User: The target is ribonuclease P protein component 2 from a Candidatus Bathyarchaeota archaeon.

Target sequence: MRRRYMLVKIDSEKGVDGRDFQNAVWSSIICLFGEYGASQVEVNLIEYDREKGTAILRCPHKALSIVRAAMAAITRINNVEAAVHVLLVSGTLRALRKKSEEIFMRGKTKSNMLKQS

Starting nanobody, numbered sequentially: QVQLQESGGGLVQAGGSLRLSCAASGRISNFNIMGWYRQAPGKEREFVATITRDGNYNYADSVKGRFTISRDNAKNTVYLQMNSLKPEDTAVYYCAAYLFPRTGPAILTNGGAYWGQGTQVTVSS

Predicted structure:
Amino acid sequence: MRRRYMLVKIDSEKGVDGRDFQNAVWSSIICLFGEYGASQVEVNLIEYDREKGTAILRCPHKALSIVRAAMAAITRINNVEAAVHVLLVSGTLRALRKKSEEIFMRGKTKSNMLKQS
Amino acid sequence: QVQLQESGGGLVQAGGSLRLSCAASGRISNFNIMGWYRQAPGKEREFVATITRDGNYNYADSVKGRFTISRDNAKNTVYLQMNSLKPEDTAVYYCAAYLFPRTGPAILTNGGAYWGQGTQVTVSS
Repeated sequence: MRRRYMLVKIDSEKGVDGRDFQNAVWSSIICLFGEYGASQVEVNLIEYDREKGTAILRCPHKALSIVRAAMAAITRINNVEAAVHVLLVSGTLRALRKKSEEIFMRGKTKSNMLKQS
Repeated sequence: QVQLQESGGGLVQAGGSLRLSCAASGRISNFNIMGWYRQAPGKEREFVATITRDGNYNYADSVKGRFTISRDNAKNTVYLQMNSLKPEDTAVYYCAAYLFPRTGPAILTNGGAYWGQGTQVTVSS
């Protein structure tokens, strides 16, 4: 079974606990897709960084659209306004990490250029 | 090893109210998500409401504004307050509970749900 990895950014006024994030994602899946949709989904939280507000999720490729829709529908976590954004999608964790580093390095390079001027 | 028991169903006139309760018993007590589904005769089971351990809730559009979900984590009990009931709300209501691993990769599947036996709600016109 093919898997997909997602780099996700969680934007909220407060830090979001990884368990609360997981609960919000699953609750959203249940709400939008019911019992049938939920039976098609395996979502693994591979990595969570509370300080950065980022997560890496894994799901079957056939469940990708369901999981993305569910995350887009989240408006609150822990009774606080929140938004969840998928930044990157990849077929492997290694490729995801490479793409993530490229994006951060490009942003860092532009920032350094501005400082030097 | 985990049993979910619904109560509070019954017969009520349209416009009336009922409060459903679902208590979880057994070894597991800290469910991540608890909720309600319903199934009317000849129809598929449909989502009604969920509530997370930290109090985040979701409702089906058909019940928003009329139903309120709540939970008591200490009692491992979820409640559904149903107001302004309509004949279309007639169904067997099922309690569901979901538990996920505390750490590491989590697999979120329908096979991770625990189900009650259901309680009948009948709303007469």

Advisor: All structures and binding changes here are computed predictions, not measurements.

User: Should I prioritize D54G with G111P?

Advisor: Yes, predicted binding rises, and this becomes the parent. Gly54 in CDR2 removes a negative charge beside the target's Asp20, plausibly easing repulsion. In CDR3, Pro111 rests on target Trp26 where glycine had no stable partner, though the binder's Pro105, Ile107 and Leu108 lose contacts. Either mutation could drive the gain.

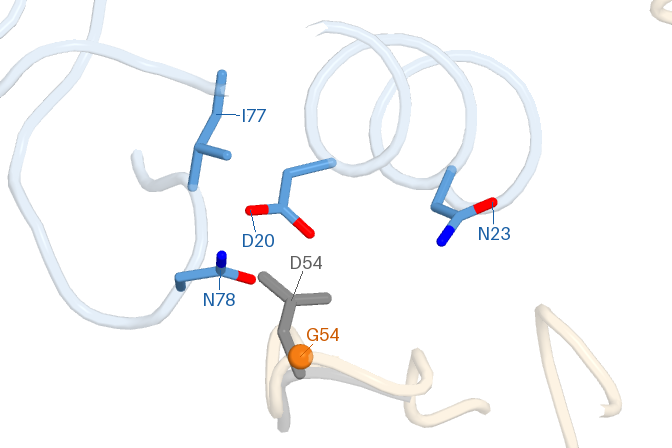
D54G near target Asp20 and Asn78, with the old side chain gray, the new orange and target residues blue. Dashes in these pictures mark polar contacts in a single prediction; the discussion ignores those that don't recur across predictions.

User: Does N32G with N110R hurt binding?

Advisor: Yes, predicted binding falls sharply, and the nanobody has no reliable placement. In the parent, Asn32 in CDR1 grazes target Arg19 and Asn23, while Asn110 in CDR3 lies against target Trp26 and hydrogen-bonds to the Val41 backbone. This pair cannot separate the two effects.

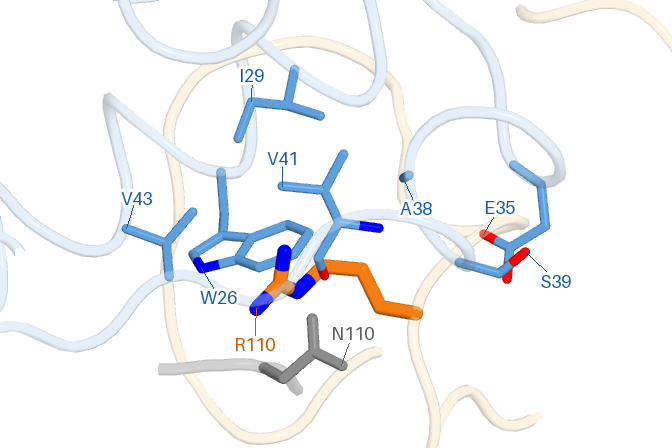
N110R overlaid on the parent's pose, near target Trp26 and Val41.

User: If built, would G55T with Y98F beat the parent?

Advisor: Probably not; it is predicted to fall far short, with no dependable bound arrangement. Phenylalanine lacks the hydroxyl linking the binder's Tyr98 to target Glu35. Threonine may also crowd CDR2, where Gly55 skims target Asn78 and Asn79.

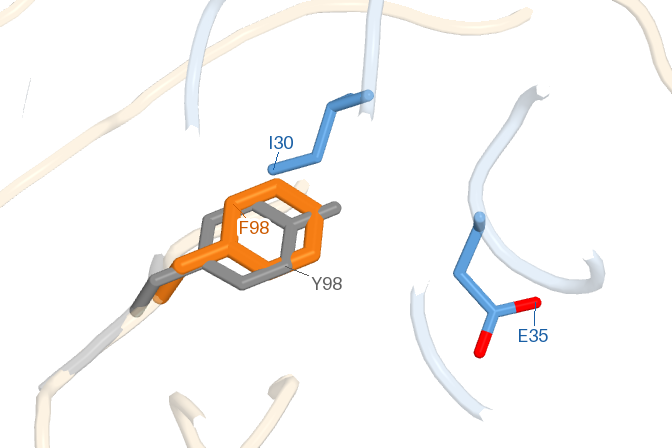
Y98F beside target Ile30 and Glu35.

User: Does I33V with Y59F retain, exceed or fall short of the parent's binding?

Advisor: It falls far short in the prediction, and its placement is uncertain. The binder's Ile33 sits against target Asn23, Trp26 and Ser27, a helical surface that the shorter valine may cover poorly. Binder Tyr59 only brushes target Cys31, but its mutation may contribute.

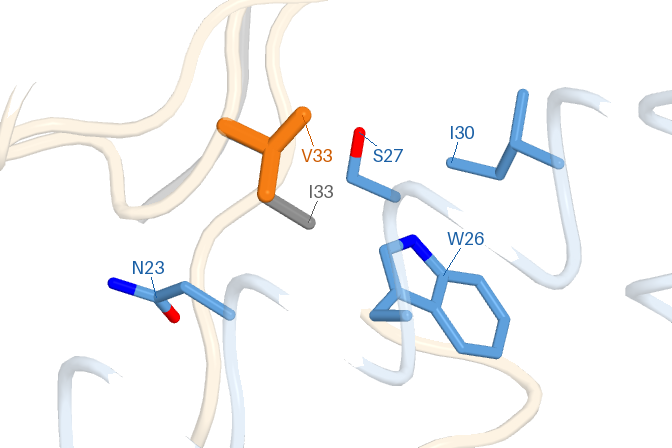
I33V beside target Asn23, Trp26 and Ser27.

User: Give me a call on N110R alone: keep, cut or indifferent?

Advisor: Indifferent; predicted binding is about flat, so the parent stays. Arg110 preserves the contact with target Trp26 and hydrogen-bonds to the backbone of Ser39 instead of Val41. Binder Leu108 gains contacts without evident benefit. This points toward N32G in the earlier pair's decline.

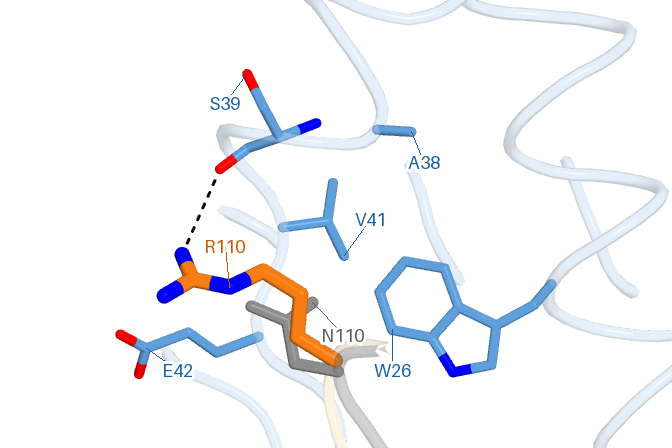
N110R near target Trp26, Ser39 and Val41.

User: Is N58M worth prioritizing?

Advisor: No, expected binding falls. Asn58 in CDR2 hydrogen-bonds to target Ser27 and touches Cys31. Methionine spreads across Ser27, Ser28 and Cys31 without that bond, and may suit this partly polar patch less well. New CDR3 contacts do not appear to compensate.

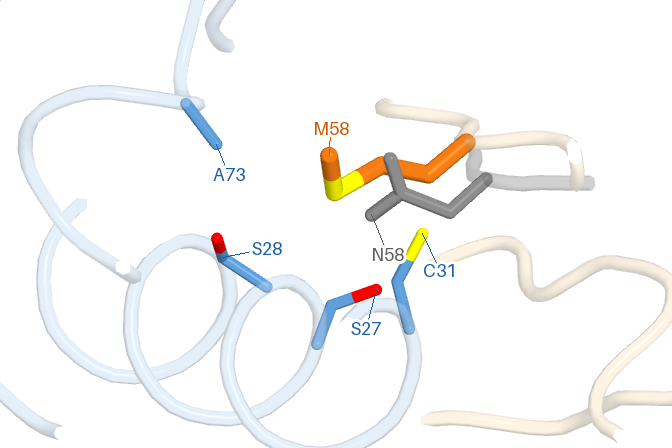
N58M beside target Ser27, Ser28 and Cys31.

User: Does Y98I hurt binding?

Advisor: Yes, severely in the prediction, leaving no convincing complex. Tyr98 in CDR3 lays its ring against target Ile30 and offers its hydroxyl to Glu35. Isoleucine has neither feature, suggesting that hydrophobicity alone is insufficient here.

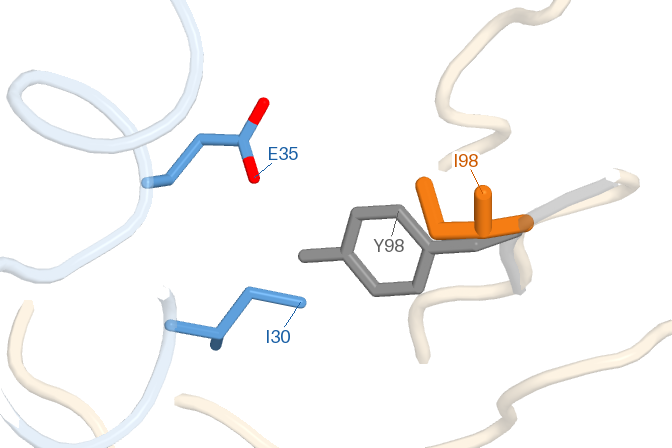
Y98I overlaid on the parent's pose, near target Ile30 and Glu35.

User: Would a design with N56H and T103W beat the parent?

Advisor: Probably not; modelled binding is much weaker, with no settled placement. The binder's Asn56 touches target Ile77 and hydrogen-bonds to the Asn78 backbone, a fit that histidine's ring could disrupt. Tryptophan adds considerable bulk where binder Thr103 just reaches target Arg19. Either could be responsible.

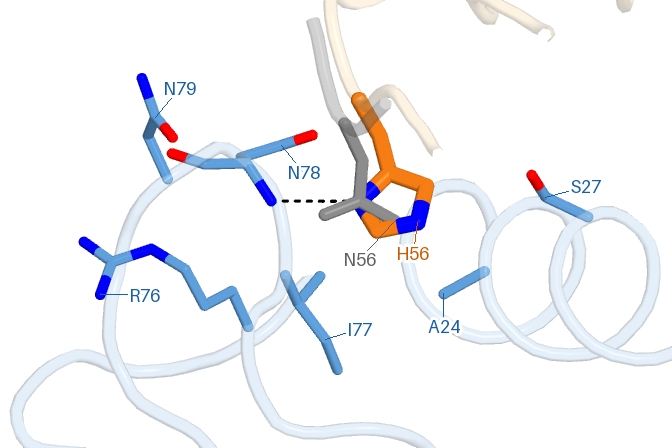
N56H near target Ile77, Asn78 and Asn79.

User: Determine whether T52Y with F100T retains the parent's binding.

Advisor: It is predicted to fall far short and cannot be placed reliably. Tyrosine may be too large where binder Thr52 meets target Asn23. Meanwhile, F100T removes the CDR3 ring covering target Gln22, Asn23 and Trp26.

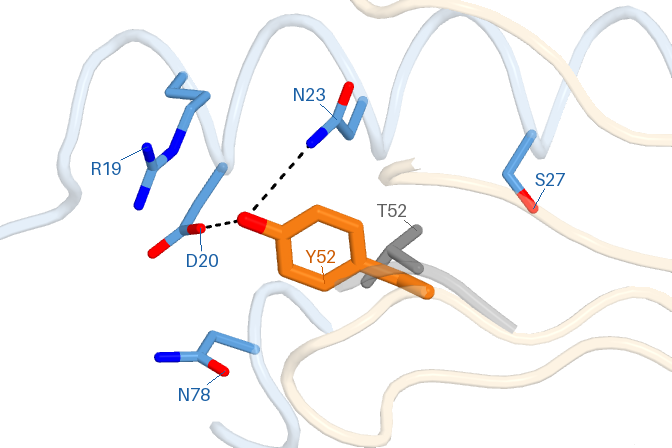
T52Y near target Asp20, Asn23 and Ser27.

User: Keep or cut G55Y with N58D?

Advisor: Cut; computed binding worsens greatly, with no trustworthy arrangement. Replacing Gly55 may strain or crowd CDR2 near target Asn78. Aspartate introduces a charge, possibly costly to bury, where binder Asn58 meets target Ser27 and Cys31.

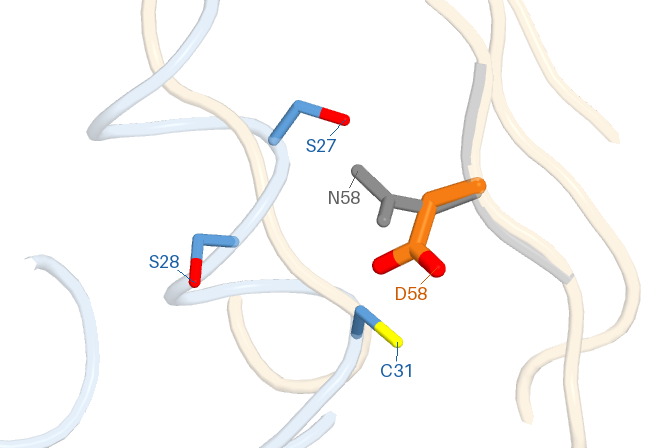
N58D overlaid on the parent's pose, near target Ser27 and Cys31.

User: Should I prioritize A106P with N110R?

Advisor: Yes, predicted binding rises, and both mutations carry forward. Pro106 in CDR3 nestles against target Leu45, where alanine made no lasting contact. Arg110 bonds to the target's Ser39 backbone, giving up asparagine's contacts with Trp26 and Val41. Since N110R alone is neutral, proline probably supplies the gain, perhaps jointly with arginine. It comes despite binder Thr50 and Asn58 losing hydrogen bonds to target Ser27, and binder Tyr98 losing its bond to target Glu35.

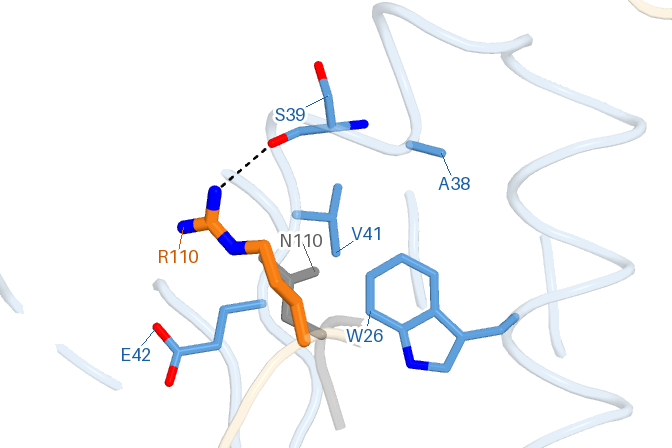
N110R near target Trp26, Ser39 and Val41.

User: Does N56T hurt binding?

Advisor: No, it is predicted to help, and this becomes the parent. Asn56 in CDR2 now only skirts target Ala24 and the loop from Arg76 to Asn79. Threonine hydrogen-bonds to both the backbone and side chain of target Asn78, so its compact, hydroxyl-bearing shape seems a closer fit.

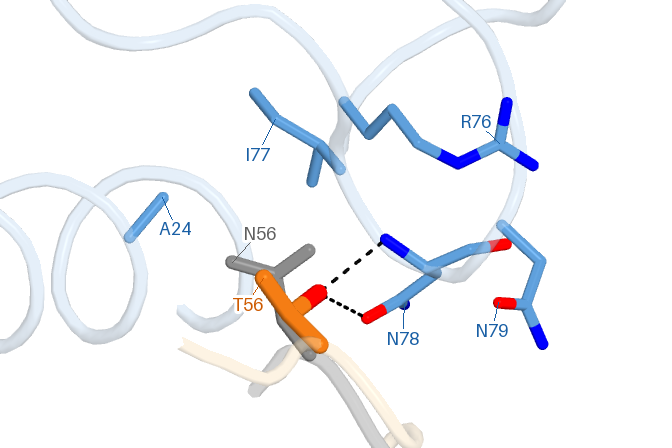
N56T beside target Arg76, Ile77 and Asn78.

User: If built, would N32G with N58M beat this parent?

Advisor: Probably not; expected binding is far lower. The binder's Asn32 leans on and hydrogen-bonds to target Asn23, which glycine scarcely reaches. Met58 adds contacts with target Ser28 and Ile74, but the salt bridge from framework Arg45 to target Glu35 disappears, as does the backbone bond from binder Pro106 to target Leu45.

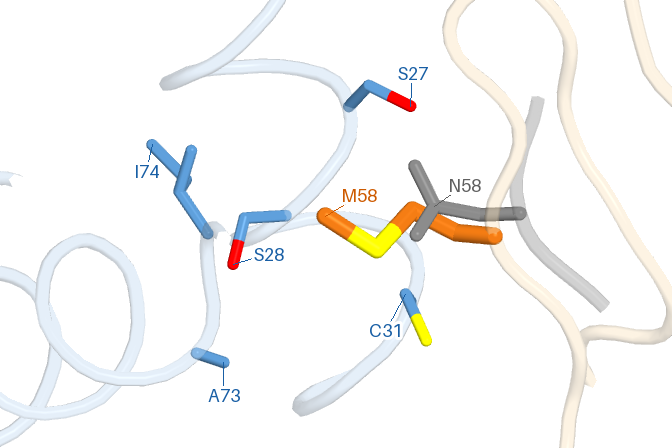
N58M near target Ser28, Cys31 and Ile74.

User: Does N58M with I107L retain, exceed or fall short of the parent's binding?

Advisor: It falls far short in the prediction. Met58 again spreads over the target helix, while Leu107 in CDR3 makes only glancing contacts and lacks Ile107's backbone hydrogen bond to target Gln22. Binder Tyr98 regains its bond to target Glu35, but the Arg45 salt bridge goes, and binder Thr109 loses its packing against target Trp26 and its bond to Val41.

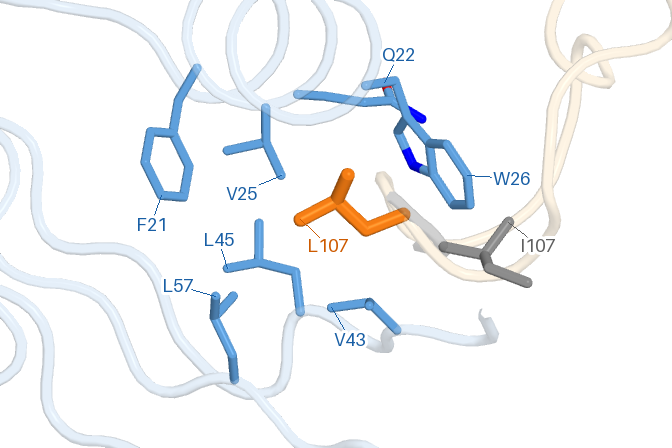
I107L near target Gln22, Trp26 and Leu45.

User: What is your call on Y57T with N58M?

Advisor: Cut; modelled binding worsens. In CDR2, Thr57 loses tyrosine's faint contact with target Asn79, and Met58 covers target Ser27, Ser28 and Cys31. The cost may lie elsewhere, since the binder loses its Arg45 salt bridge and Thr109's bonds to the target backbone at Val41 and Val43.

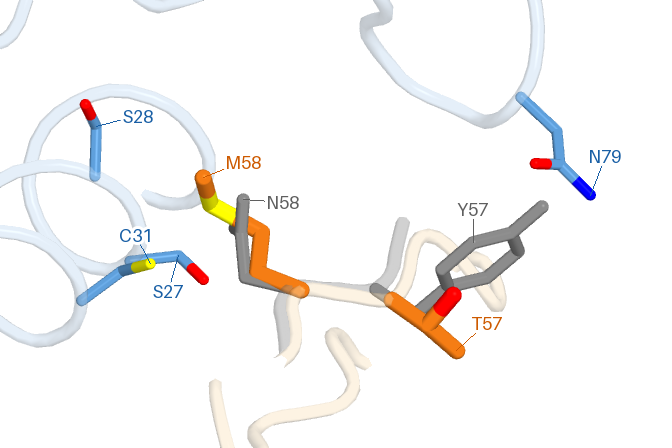
N58M and Y57T near target Ser27, Cys31 and Asn79.

User: Should I prioritize N58P with L108P?

Advisor: No, predicted binding drops steeply, with no credible placement. Leu108 in CDR3 fits among target Gln22, Val43, Leu45 and Leu57, and pairs backbones with Val43. Proline has less reach and no backbone NH, so it could disrupt both interactions. Pro58 may also distort CDR2 beside target Cys31.

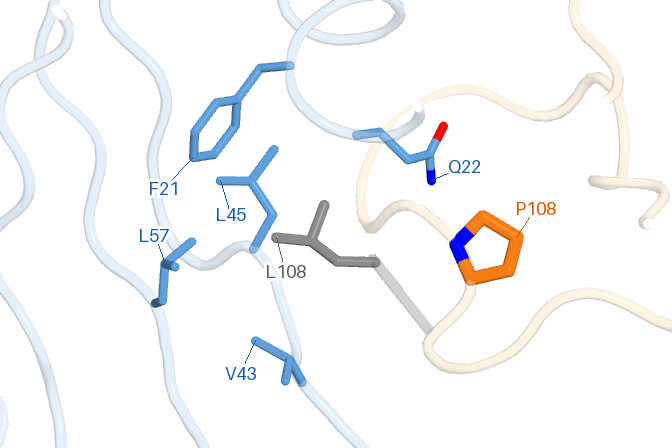
L108P overlaid on the parent's pose, near target Gln22, Val43 and Leu45.

User: Does N32G alone hurt binding?

Advisor: Yes, computed binding falls. Gly32 bonds to target Asn23 through its backbone, but asparagine's packing is gone. The binder also loses its Arg45 salt bridge and the backbone pairing of Pro106 and Leu108. The local contacts do not explain these distant changes.

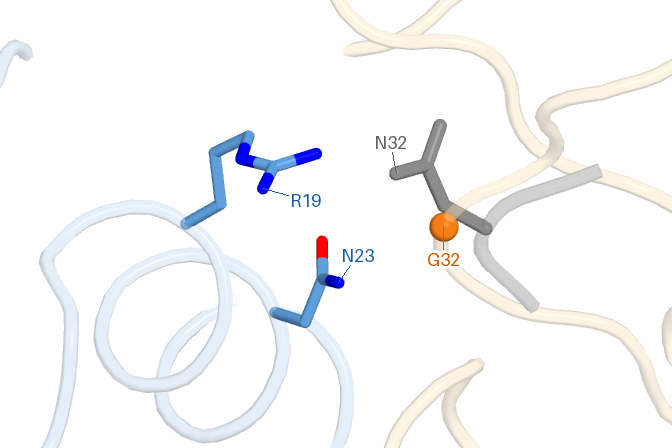
N32G beside target Arg19 and Asn23.

User: Which design is best overall?

Advisor: The one carrying D54G, N56T, A106P, N110R and G111P, which is predicted to bind far better than the start and has a confidently modelled interface.

Final sequence: QVQLQESGGGLVQAGGSLRLSCAASGRISNFNIMGWYRQAPGKEREFVATITRGGTYNYADSVKGRFTISRDNAKNTVYLQMNSLKPEDTAVYYCAAYLFPRTGPPILTRPGAYWGQGTQVTVSS

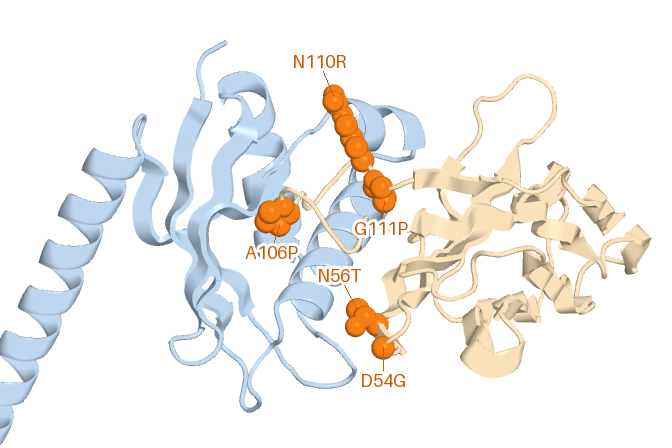
The final complex, with the target pale blue, the binder pale orange and mutated side chains as orange spheres.

User: What does this target want from a binder?

Advisor: The predictions favor covering the target helix from Gln22 to Cys31 with the binder's hydrophobic Ile33 and aromatic Tyr37, Phe47, Tyr98 and Phe100. Compact, neutral polar residues accompany them: Asn32 and Thr52 at target Asn23, Asn58 at target Cys31, and Thr56 at target Asn78. Framework Arg45 supplies a positive partner for target Glu35.

In CDR3, they favor Pro106, Leu108 and Thr109 packing against and hydrogen-bonding along the target from Val41 to Leu45, with Pro111 on target Trp26. Binder position 110 accepts asparagine or arginine.

They disfavor glycine at binder position 32, methionine at 58 and isoleucine at 98. A negative charge at 54, extra bulk at 52 or 55 and proline at 108 also look worth avoiding, though that evidence comes only from paired mutations.